Mutating an antibody Fv against the RecO N-terminal domain

The target is a DNA replication/recombination mediator RecO N-terminal domain-containing protein from Actinomycetota.

Target sequence: MPPYSARALVLRKTKLGETDLILTLLAEDGRQLRAVARGARKPGSRFGARLEPGAVGDLLLHTGRTLDHVT

Starting Fv, with each chain numbered sequentially: VH: QVQLQQSGAELVRPGTSVKMSCKAAGYIFEKDYMGWIKQRPGHGLEWIGDIILTSGKANYNEKFKVKATLTADTSSVTAYMQLSSLTSEDSAIYYCTRSGPEGTGYWGQGTLVTVSA VL: DIVMTQSPSSLAMSVGQKVTLSCKSSQSVLDPYTKLDYLAWYQQKPGQSPKMLVYFASNRFSGVPDRFIGSGSGTDFTLTISSVQAEDLADYFCQQDYTVPLTFGAGTKLELK

Backbone model:
Amino acid sequence: MPPYSARALVLRKTKLGETDLILTLLAEDGRQLRAVARGARKPGSRFGARLEPGAVGDLLLHTGRTLDHVT
Amino acid sequence: QVQLQQSGAELVRPGTSVKMSCKAAGYIFEKDYMGWIKQRPGHGLEWIGDIILTSGKANYNEKFKVKATLTADTSSVTAYMQLSSLTSEDSAIYYCTRSGPEGTGYWGQGTLVTVSA
Amino acid sequence: DIVMTQSPSSLAMSVGQKVTLSCKSSQSVLDPYTKLDYLAWYQQKPGQSPKMLVYFASNRFSGVPDRFIGSGSGTDFTLTISSVQAEDLADYFCQQDYTVPLTFGAGTKLELK
């Protein structure tokens, strides 16, 4: 599946393992999505503070069955 | 926190149908699946199918696609499974499940179905 | 369909012993985009519903004791119980959630020696 872009509000973050996050997102079209962000909790993460609850930004995502993936 | 409450045990005759329910609580996400698992001694755990609560779109294990019909009521956050043309092979415990970000993390208490002549 | 093969089918252990359970899938359950293995482990005690222990191969579910350790990738997975407790006597199942139909292993029964 090709990736897709969505402008989304981060509603919630949940820790996954040592360095990853699962995000709850509200897309502009009103859909609520869940996505994994690998490495988001590592020191020097390329995501920085962009994934904090309340943040709005453009995300590049791959579709999964129950969980999408931020690239 | 997700809590799943399944309908009570059923004692039914061969050739009839039964419809069971599974009520969930909490918020509904775009890809919230409610699934159904069959368990009998000697047959392990068998995935019957699941349904997306928001759209009502169902996925079925081919083995069960004639036997089972999955539906959902979004307003009450309830999934239903109807089993048709019951035989003794349908006697089992049926679990409902709800997907979380972890996968199939939440399980109901089970509904016992006994098909007896 | 992805076939999940578990070994051993049963195992008798004493409290305090290390237990290693195997699960092998007939096809890879590793997602090439996320690099996550869609592999879960469940515990089921008699008369109870299964309870998730591990998801994505190695992540403990909420409330699961540290002694439960999932590992592996691709097609080969293990669940290790580092020091078995009496309450760990149960059936253990692996399950893939990579592709439909979702499939379970036949289980490993863990018994007290």

Nothing here is measured experimentally; all structures and effects on binding are computed predictions.

The first mutant combines heavy-chain Phe29Tyr with light-chain Tyr55Trp and Leu102Thr, and is predicted to bind worse than the starting design, which remains the reference. The original residues lie against the target: Phe29 at Thr24 and Arg34, Tyr55 at Leu16, and Leu102 at Arg65. The mutant cannot be placed reliably, so its contacts are unknown.

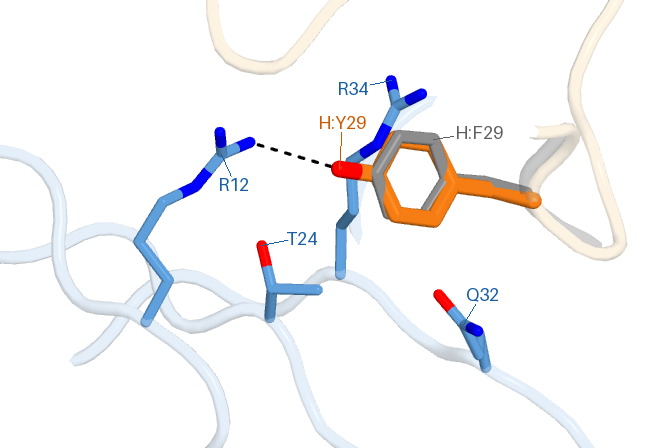
Heavy-chain Phe29Tyr near target Thr24, Gln32 and Arg34, with the old side chain gray, the new one orange and target residues blue. Each close-up shows one of several predicted models, with close polar atoms joined by dashes; only those that persist from model to model count as bonds in the text.

Heavy-chain Tyr33His with light-chain Thr34Lys and Asp97Ser is predicted to impair binding. In the reference, Tyr33 hydrogen-bonds to the backbone of target Arg65, Asp97 forms a salt bridge with that arginine, and Thr34 meets target Arg38 and His69. Removing an acid and adding a lysine near arginines may be costly, but the new pose is uncertain.

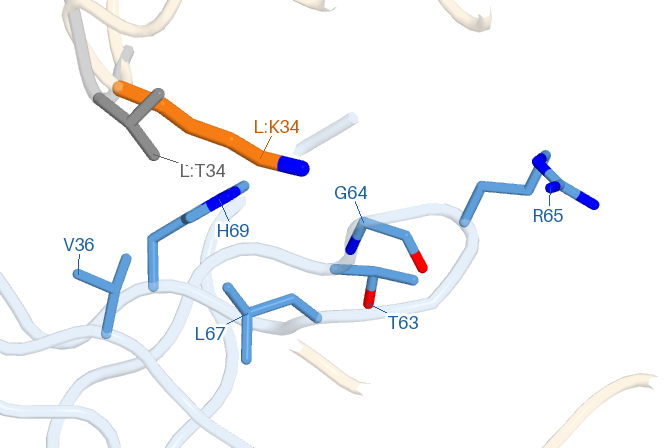
Light-chain Thr34Lys, overlaid on the reference pose, near target Val36, Leu67 and His69.

Light-chain Tyr33Arg, Leu36Arg and Tyr55Lys together are expected to reduce affinity. They put positive charges where neutral side chains touch target His62, Val36, Arg38 and Leu16. Charge probably suits the valine and leucine poorly, although there is no dependable model of the complex.

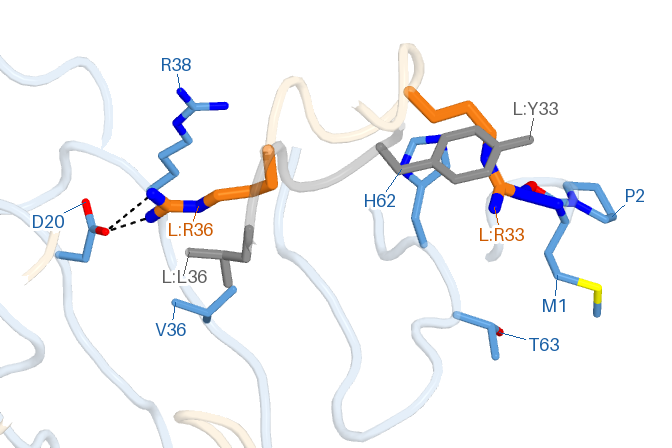
Light-chain Leu36Arg and Tyr33Arg near target Val36, Arg38 and His62.

Light-chain Tyr33Ile alone is predicted to improve binding and becomes the reference. Isoleucine keeps the contact with target His62 and also reaches His69, adding a backbone hydrogen bond there. The smaller nonpolar residue may let CDR-L1 settle more closely. This appears to outweigh the losses, which include the bond from light-chain Tyr38 to target His69.

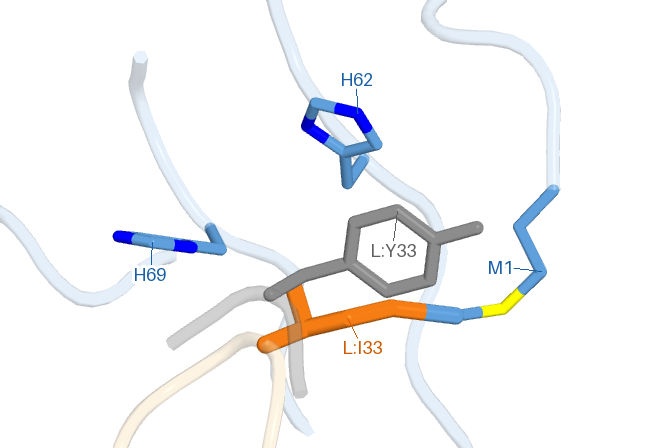
Light-chain Tyr33Ile beside target His62 and His69.

The combination of heavy-chain Phe29Thr, Lys31His and Gly100His is predicted to be deleterious. It removes an aromatic ring from target Thr24, Gln32 and Arg34, and takes away the lysine paired with target Asp68. It also adds bulk where glycine grazes target Arg34 and Thr66. Any of these could matter, and the binding mode is unresolved.

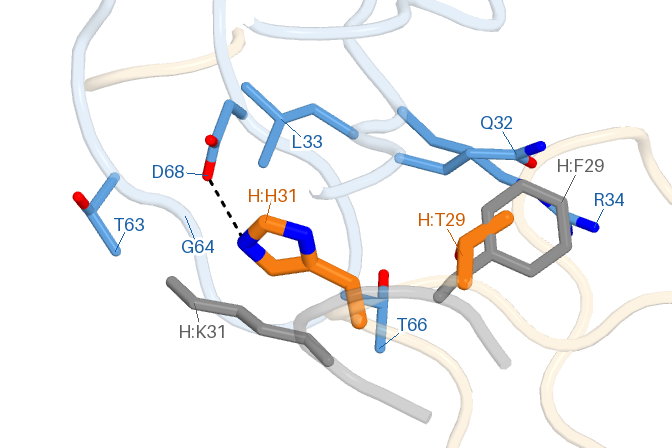
Heavy-chain Lys31His and Phe29Thr near target Gln32, Arg34 and Asp68.

With heavy-chain Lys31Ser, Asp32Glu and Gly100Asp, the Fv is predicted to bind far worse. Asp32 has no stable partner in the reference and Gly100 only marginal ones, whereas Lys31 bonds to target Asp68 and the Gly64 backbone. Losing the lysine is a plausible cause, but it is not isolated and no trustworthy pose emerges.

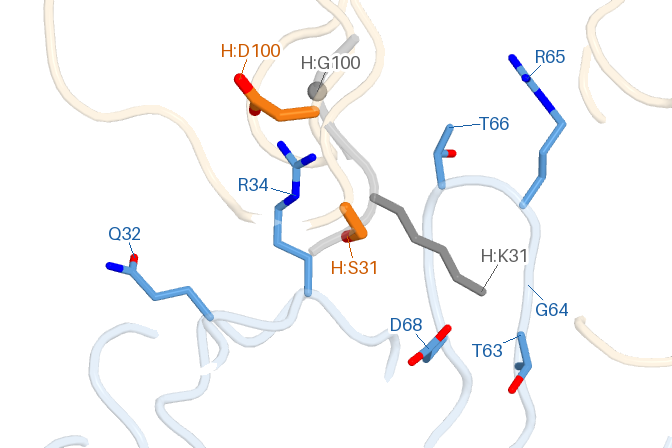
Heavy-chain Lys31Ser and Gly100Asp, overlaid on the reference pose, near target Gly64, Thr66 and Asp68.

Heavy-chain Tyr27Asp with light-chain Asp31Glu and Tyr98Val is predicted to be beneficial, and all three enter the reference. Like the tyrosine, Asp27 rests against target Gln32, but it adds a hydrogen bond. Neither light-chain position has a steady target contact before or after. Elsewhere, light-chain Leu36 regains contact with target Arg38, while heavy-chain Lys31 loses its bond to target Gly64. The new bond may help, though the credit cannot be divided.

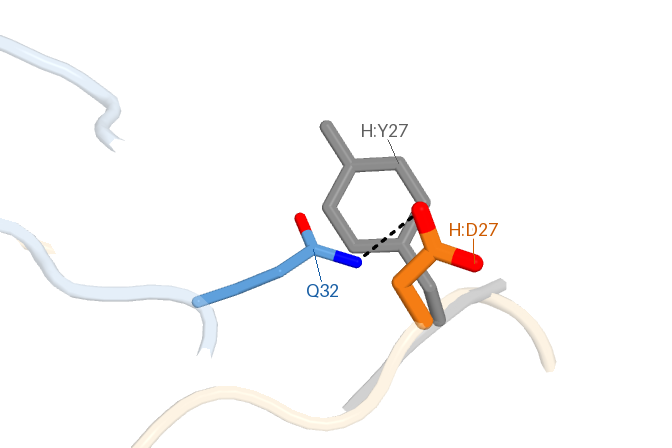
Heavy-chain Tyr27Asp beside target Gln32.

A mutant carrying heavy-chain Phe29Trp and light-chain Tyr38Trp and Asn59Ser is predicted to bind worse. Trp29 meets the same target residues as phenylalanine, Gln32 and Arg34, and Trp38 leans on target Leu67. Asn59 touches target Leu16 and hydrogen-bonds to the Gly17 backbone, while serine, perhaps too short, only brushes them. Heavy-chain Tyr33 also loses its bond to target Arg65.

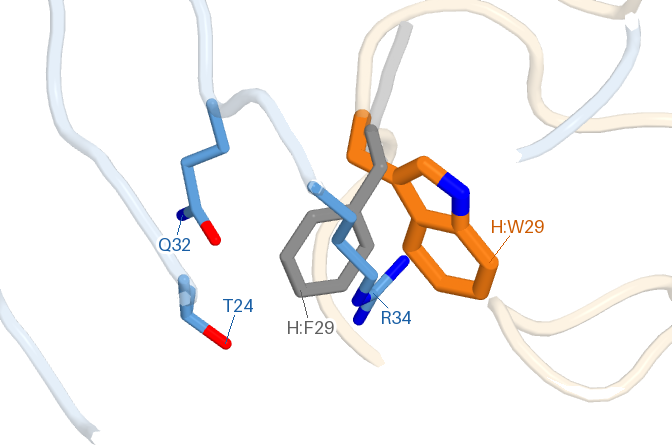
Heavy-chain Phe29Trp near target Thr24, Gln32 and Arg34.

Heavy-chain Asp32Pro plus light-chain Thr34Leu and Phe56Tyr is expected to reduce affinity sharply. In the reference, Thr34 sits against target Val36 and bonds through its backbone to target Arg38, while Phe56 covers target Leu16 and Leu67. Proline might distort CDR-H1, or leucine might crowd its site, but the pose is too uncertain to tell.

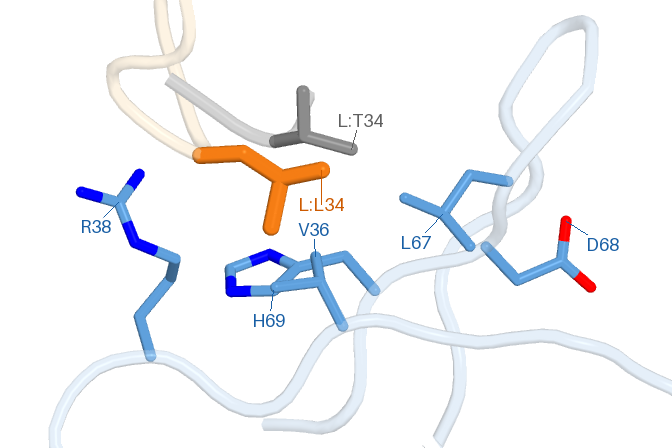
Light-chain Thr34Leu, overlaid on the reference pose, near target Val36, Arg38 and Leu67.

The single replacement light-chain Lys35Gln is predicted to be neutral and is not kept. Both residues hydrogen-bond to target Arg38 through their main chain, which suggests that the lysine's charge contributes little.

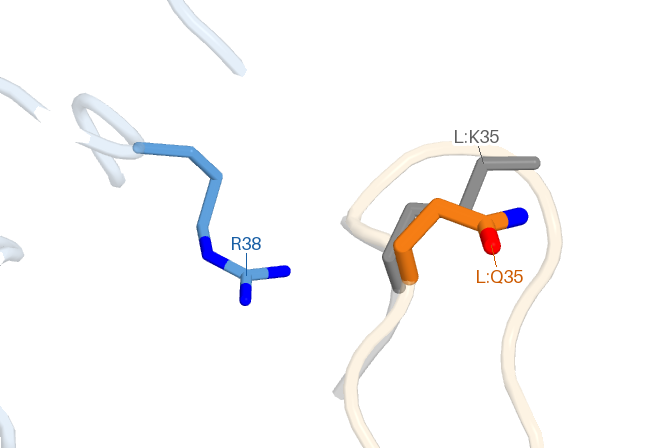
Light-chain Lys35Gln beside target Arg38.

Pairing heavy-chain Glu30His with Gly103Asp is predicted to impair binding. His30 preserves the backbone bond with target Gln32 and adds a hydrogen bond to target Arg31, while position 103 still lacks a steady partner. Heavy-chain Lys31 recovers its bond to target Gly64 but loses its close fit along Gly64, Arg65 and Thr66, which may offset the gains.

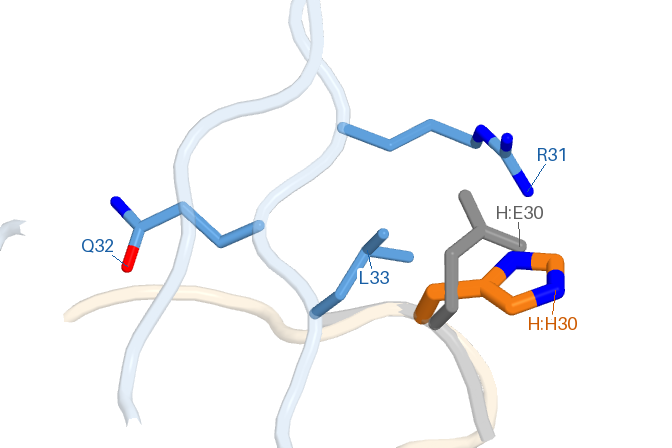
Heavy-chain Glu30His beside target Arg31, Gln32 and Leu33.

Heavy-chain Tyr33Gly with light-chain Tyr55Asn is predicted to be deleterious. Glycine gives up the tyrosine's contacts with target Arg65 and Thr66, including the hydrogen bond, and Asn55 loses a faint contact with target Leu16. The heavy-chain loss looks more important, although the two are not separated.

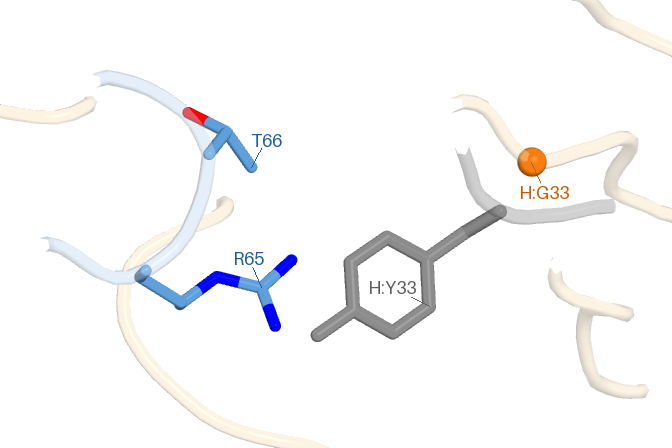
Heavy-chain Tyr33Gly beside target Arg65 and Thr66.

An Fv with heavy-chain Pro101Tyr and light-chain Lys35Trp and Phe56Trp is predicted to bind worse. Tyr101 keeps the proline's contacts with target Ile22 and Arg34 and extends to Thr66 and Leu67, while Trp56 newly reaches target Ile22. However, Trp35 lies against target Arg38 without the backbone bond, and heavy-chain Asp27 and Lys31 lose interactions. The added bulk may displace neighbouring loops.

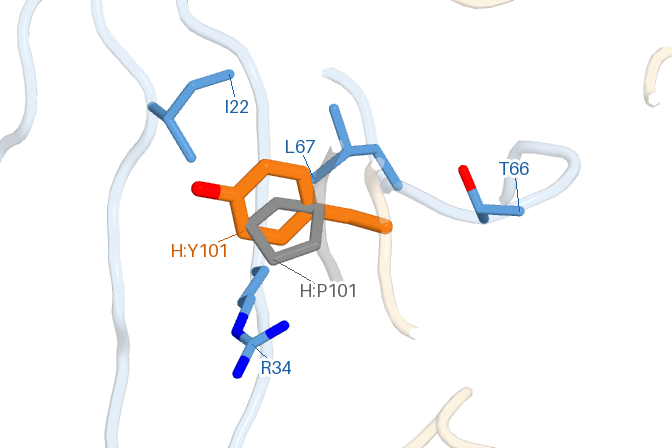
Heavy-chain Pro101Tyr near target Ile22, Arg34, Thr66 and Leu67.

On its own, heavy-chain Tyr33Leu is expected to reduce affinity. Leucine still touches target Thr66 but no longer engages Arg65, and neighbouring contacts rearrange. It is probably too short and nonpolar for this polar loop.

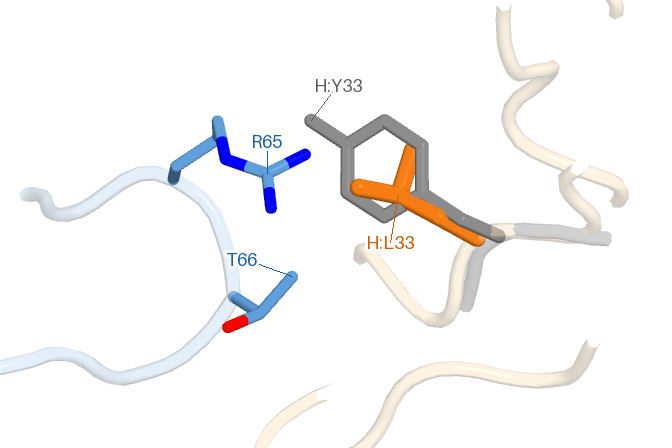
Heavy-chain Tyr33Leu beside target Arg65 and Thr66.

Heavy-chain Tyr33Arg, Asp50Glu and Gly103Asp together are expected to enhance affinity, giving a new reference. Their own contacts do not explain this: Arg33 brings a like charge near target Arg65, Glu50 loses the aspartate's salt bridge to it, and Asp103 has no stable partner. The benefit may come from elsewhere, as heavy-chain Phe29 and Pro101 gain backbone bonds to target Gln32 and Thr66, respectively.

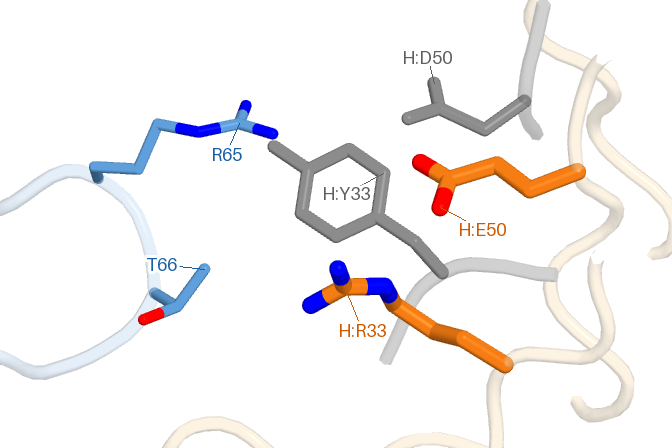
Heavy-chain Tyr33Arg and Asp50Glu near target Arg65 and Thr66.

Heavy-chain Glu30His with Pro101Leu is predicted to bind better, and both replacements are kept. Glu30 now only skims the target, whereas histidine restores contact with target Arg31 and Leu33 and the backbone bond with Gln32. Leu101 touches target Arg34, Thr66 and Leu67 as proline does, without its bond to Thr66. Since Glu30His also appears in an earlier, discarded mutant, its value may depend on its surroundings.

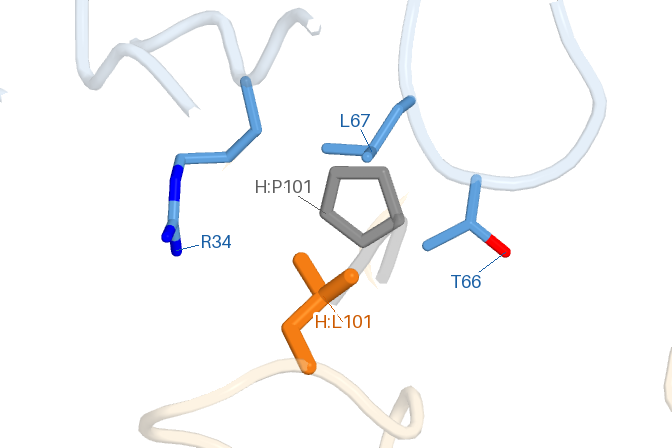
Heavy-chain Pro101Leu, with the old binder overlaid on the new pose, near target Arg34, Thr66 and Leu67.

Combining heavy-chain Glu102Pro with light-chain Phe56Tyr and Leu102Ser is predicted to impair binding severely. The glutamate forms salt bridges with target Arg12 and Arg34 and a hydrogen bond to Thr14; proline retains only a contact with target Ile22. Tyr56 still meets target Leu67, and serine gives up a marginal contact with target Arg65. Losing the acid is the likeliest cause, though it is not tested alone.

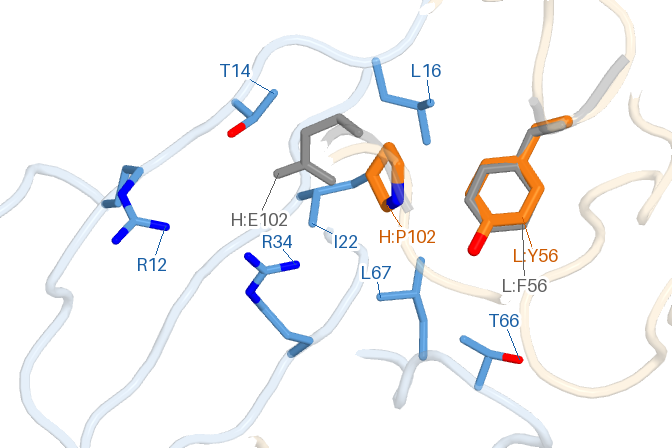
Heavy-chain Glu102Pro and light-chain Phe56Tyr near target Arg12, Thr14, Arg34 and Leu67.

Heavy-chain Arg33Glu with light-chain Glu31Gln and Tyr38Leu is predicted to be strongly deleterious. In the current reference, Arg33 and Tyr38 hydrogen-bond along target Arg65, Thr66 and Leu67, while Glu31 merely grazes this loop. Shorter side chains may break that network, but no reliable pose confirms it.

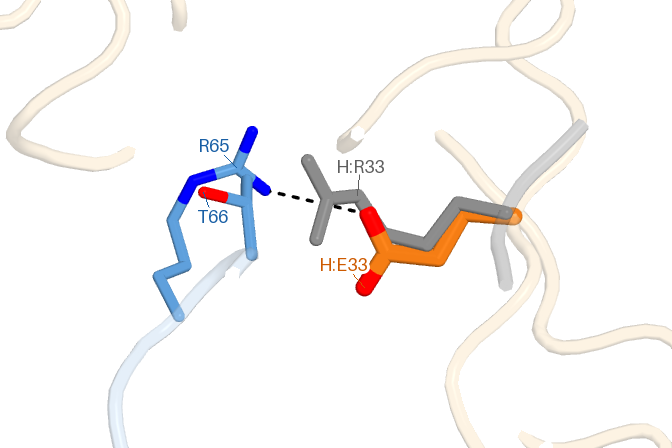
Heavy-chain Arg33Glu beside target Arg65 and Thr66.

The best design overall carries heavy-chain Tyr27Asp, Glu30His, Tyr33Arg, Asp50Glu, Pro101Leu and Gly103Asp, with light-chain Asp31Glu, Tyr33Ile and Tyr98Val. It is predicted to bind far better than the starting Fv, and its interface is modelled with confidence.

Final Fv: VH: QVQLQQSGAELVRPGTSVKMSCKAAGDIFHKDRMGWIKQRPGHGLEWIGEIILTSGKANYNEKFKVKATLTADTSSVTAYMQLSSLTSEDSAIYYCTRSGLEDTGYWGQGTLVTVSA VL: DIVMTQSPSSLAMSVGQKVTLSCKSSQSVLEPITKLDYLAWYQQKPGQSPKMLVYFASNRFSGVPDRFIGSGSGTDFTLTISSVQAEDLADYFCQQDVTVPLTFGAGTKLELK

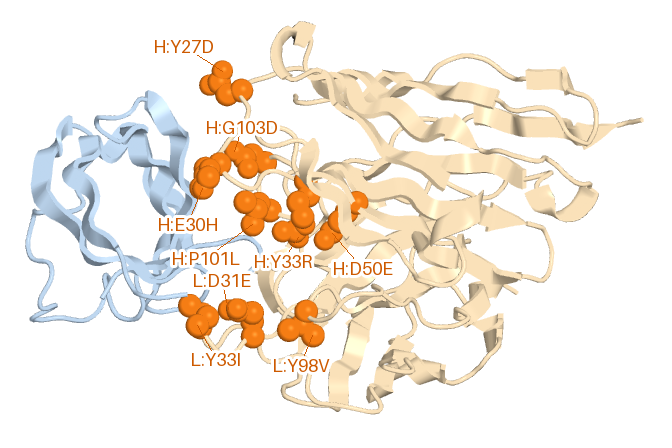
The final complex, with the target pale blue, the Fv pale orange and side chains that differ from the start as orange spheres.

The predictions favor acids facing the target's arginines. In the final model, heavy-chain Glu102 and Asp103 pair with target Arg12 and Arg34, and heavy-chain Glu50 and light-chain Asp97 with target Arg65. Heavy-chain Lys31 supplies the positive charge for target Asp68. The target loop from Arg65 to Leu67 appears to want long hydrogen-bond donors, as in heavy-chain Arg33 and light-chain Tyr38. Backbone bonds matter too, from heavy-chain His30 to target Gln32 and from light-chain positions 33 to 35 to target His69 and Arg38. Nonpolar contact comes from heavy-chain Phe29 and Leu101 and light-chain Ile33, Leu36 and Phe56.

The predictions disfavor a short or nonpolar residue at heavy-chain position 33. Less certainly, since the evidence comes from combined replacements, they argue against removing heavy-chain Lys31 or Glu102, placing positive charges against target Leu16 and Val36, and enlarging interface residues to tryptophan.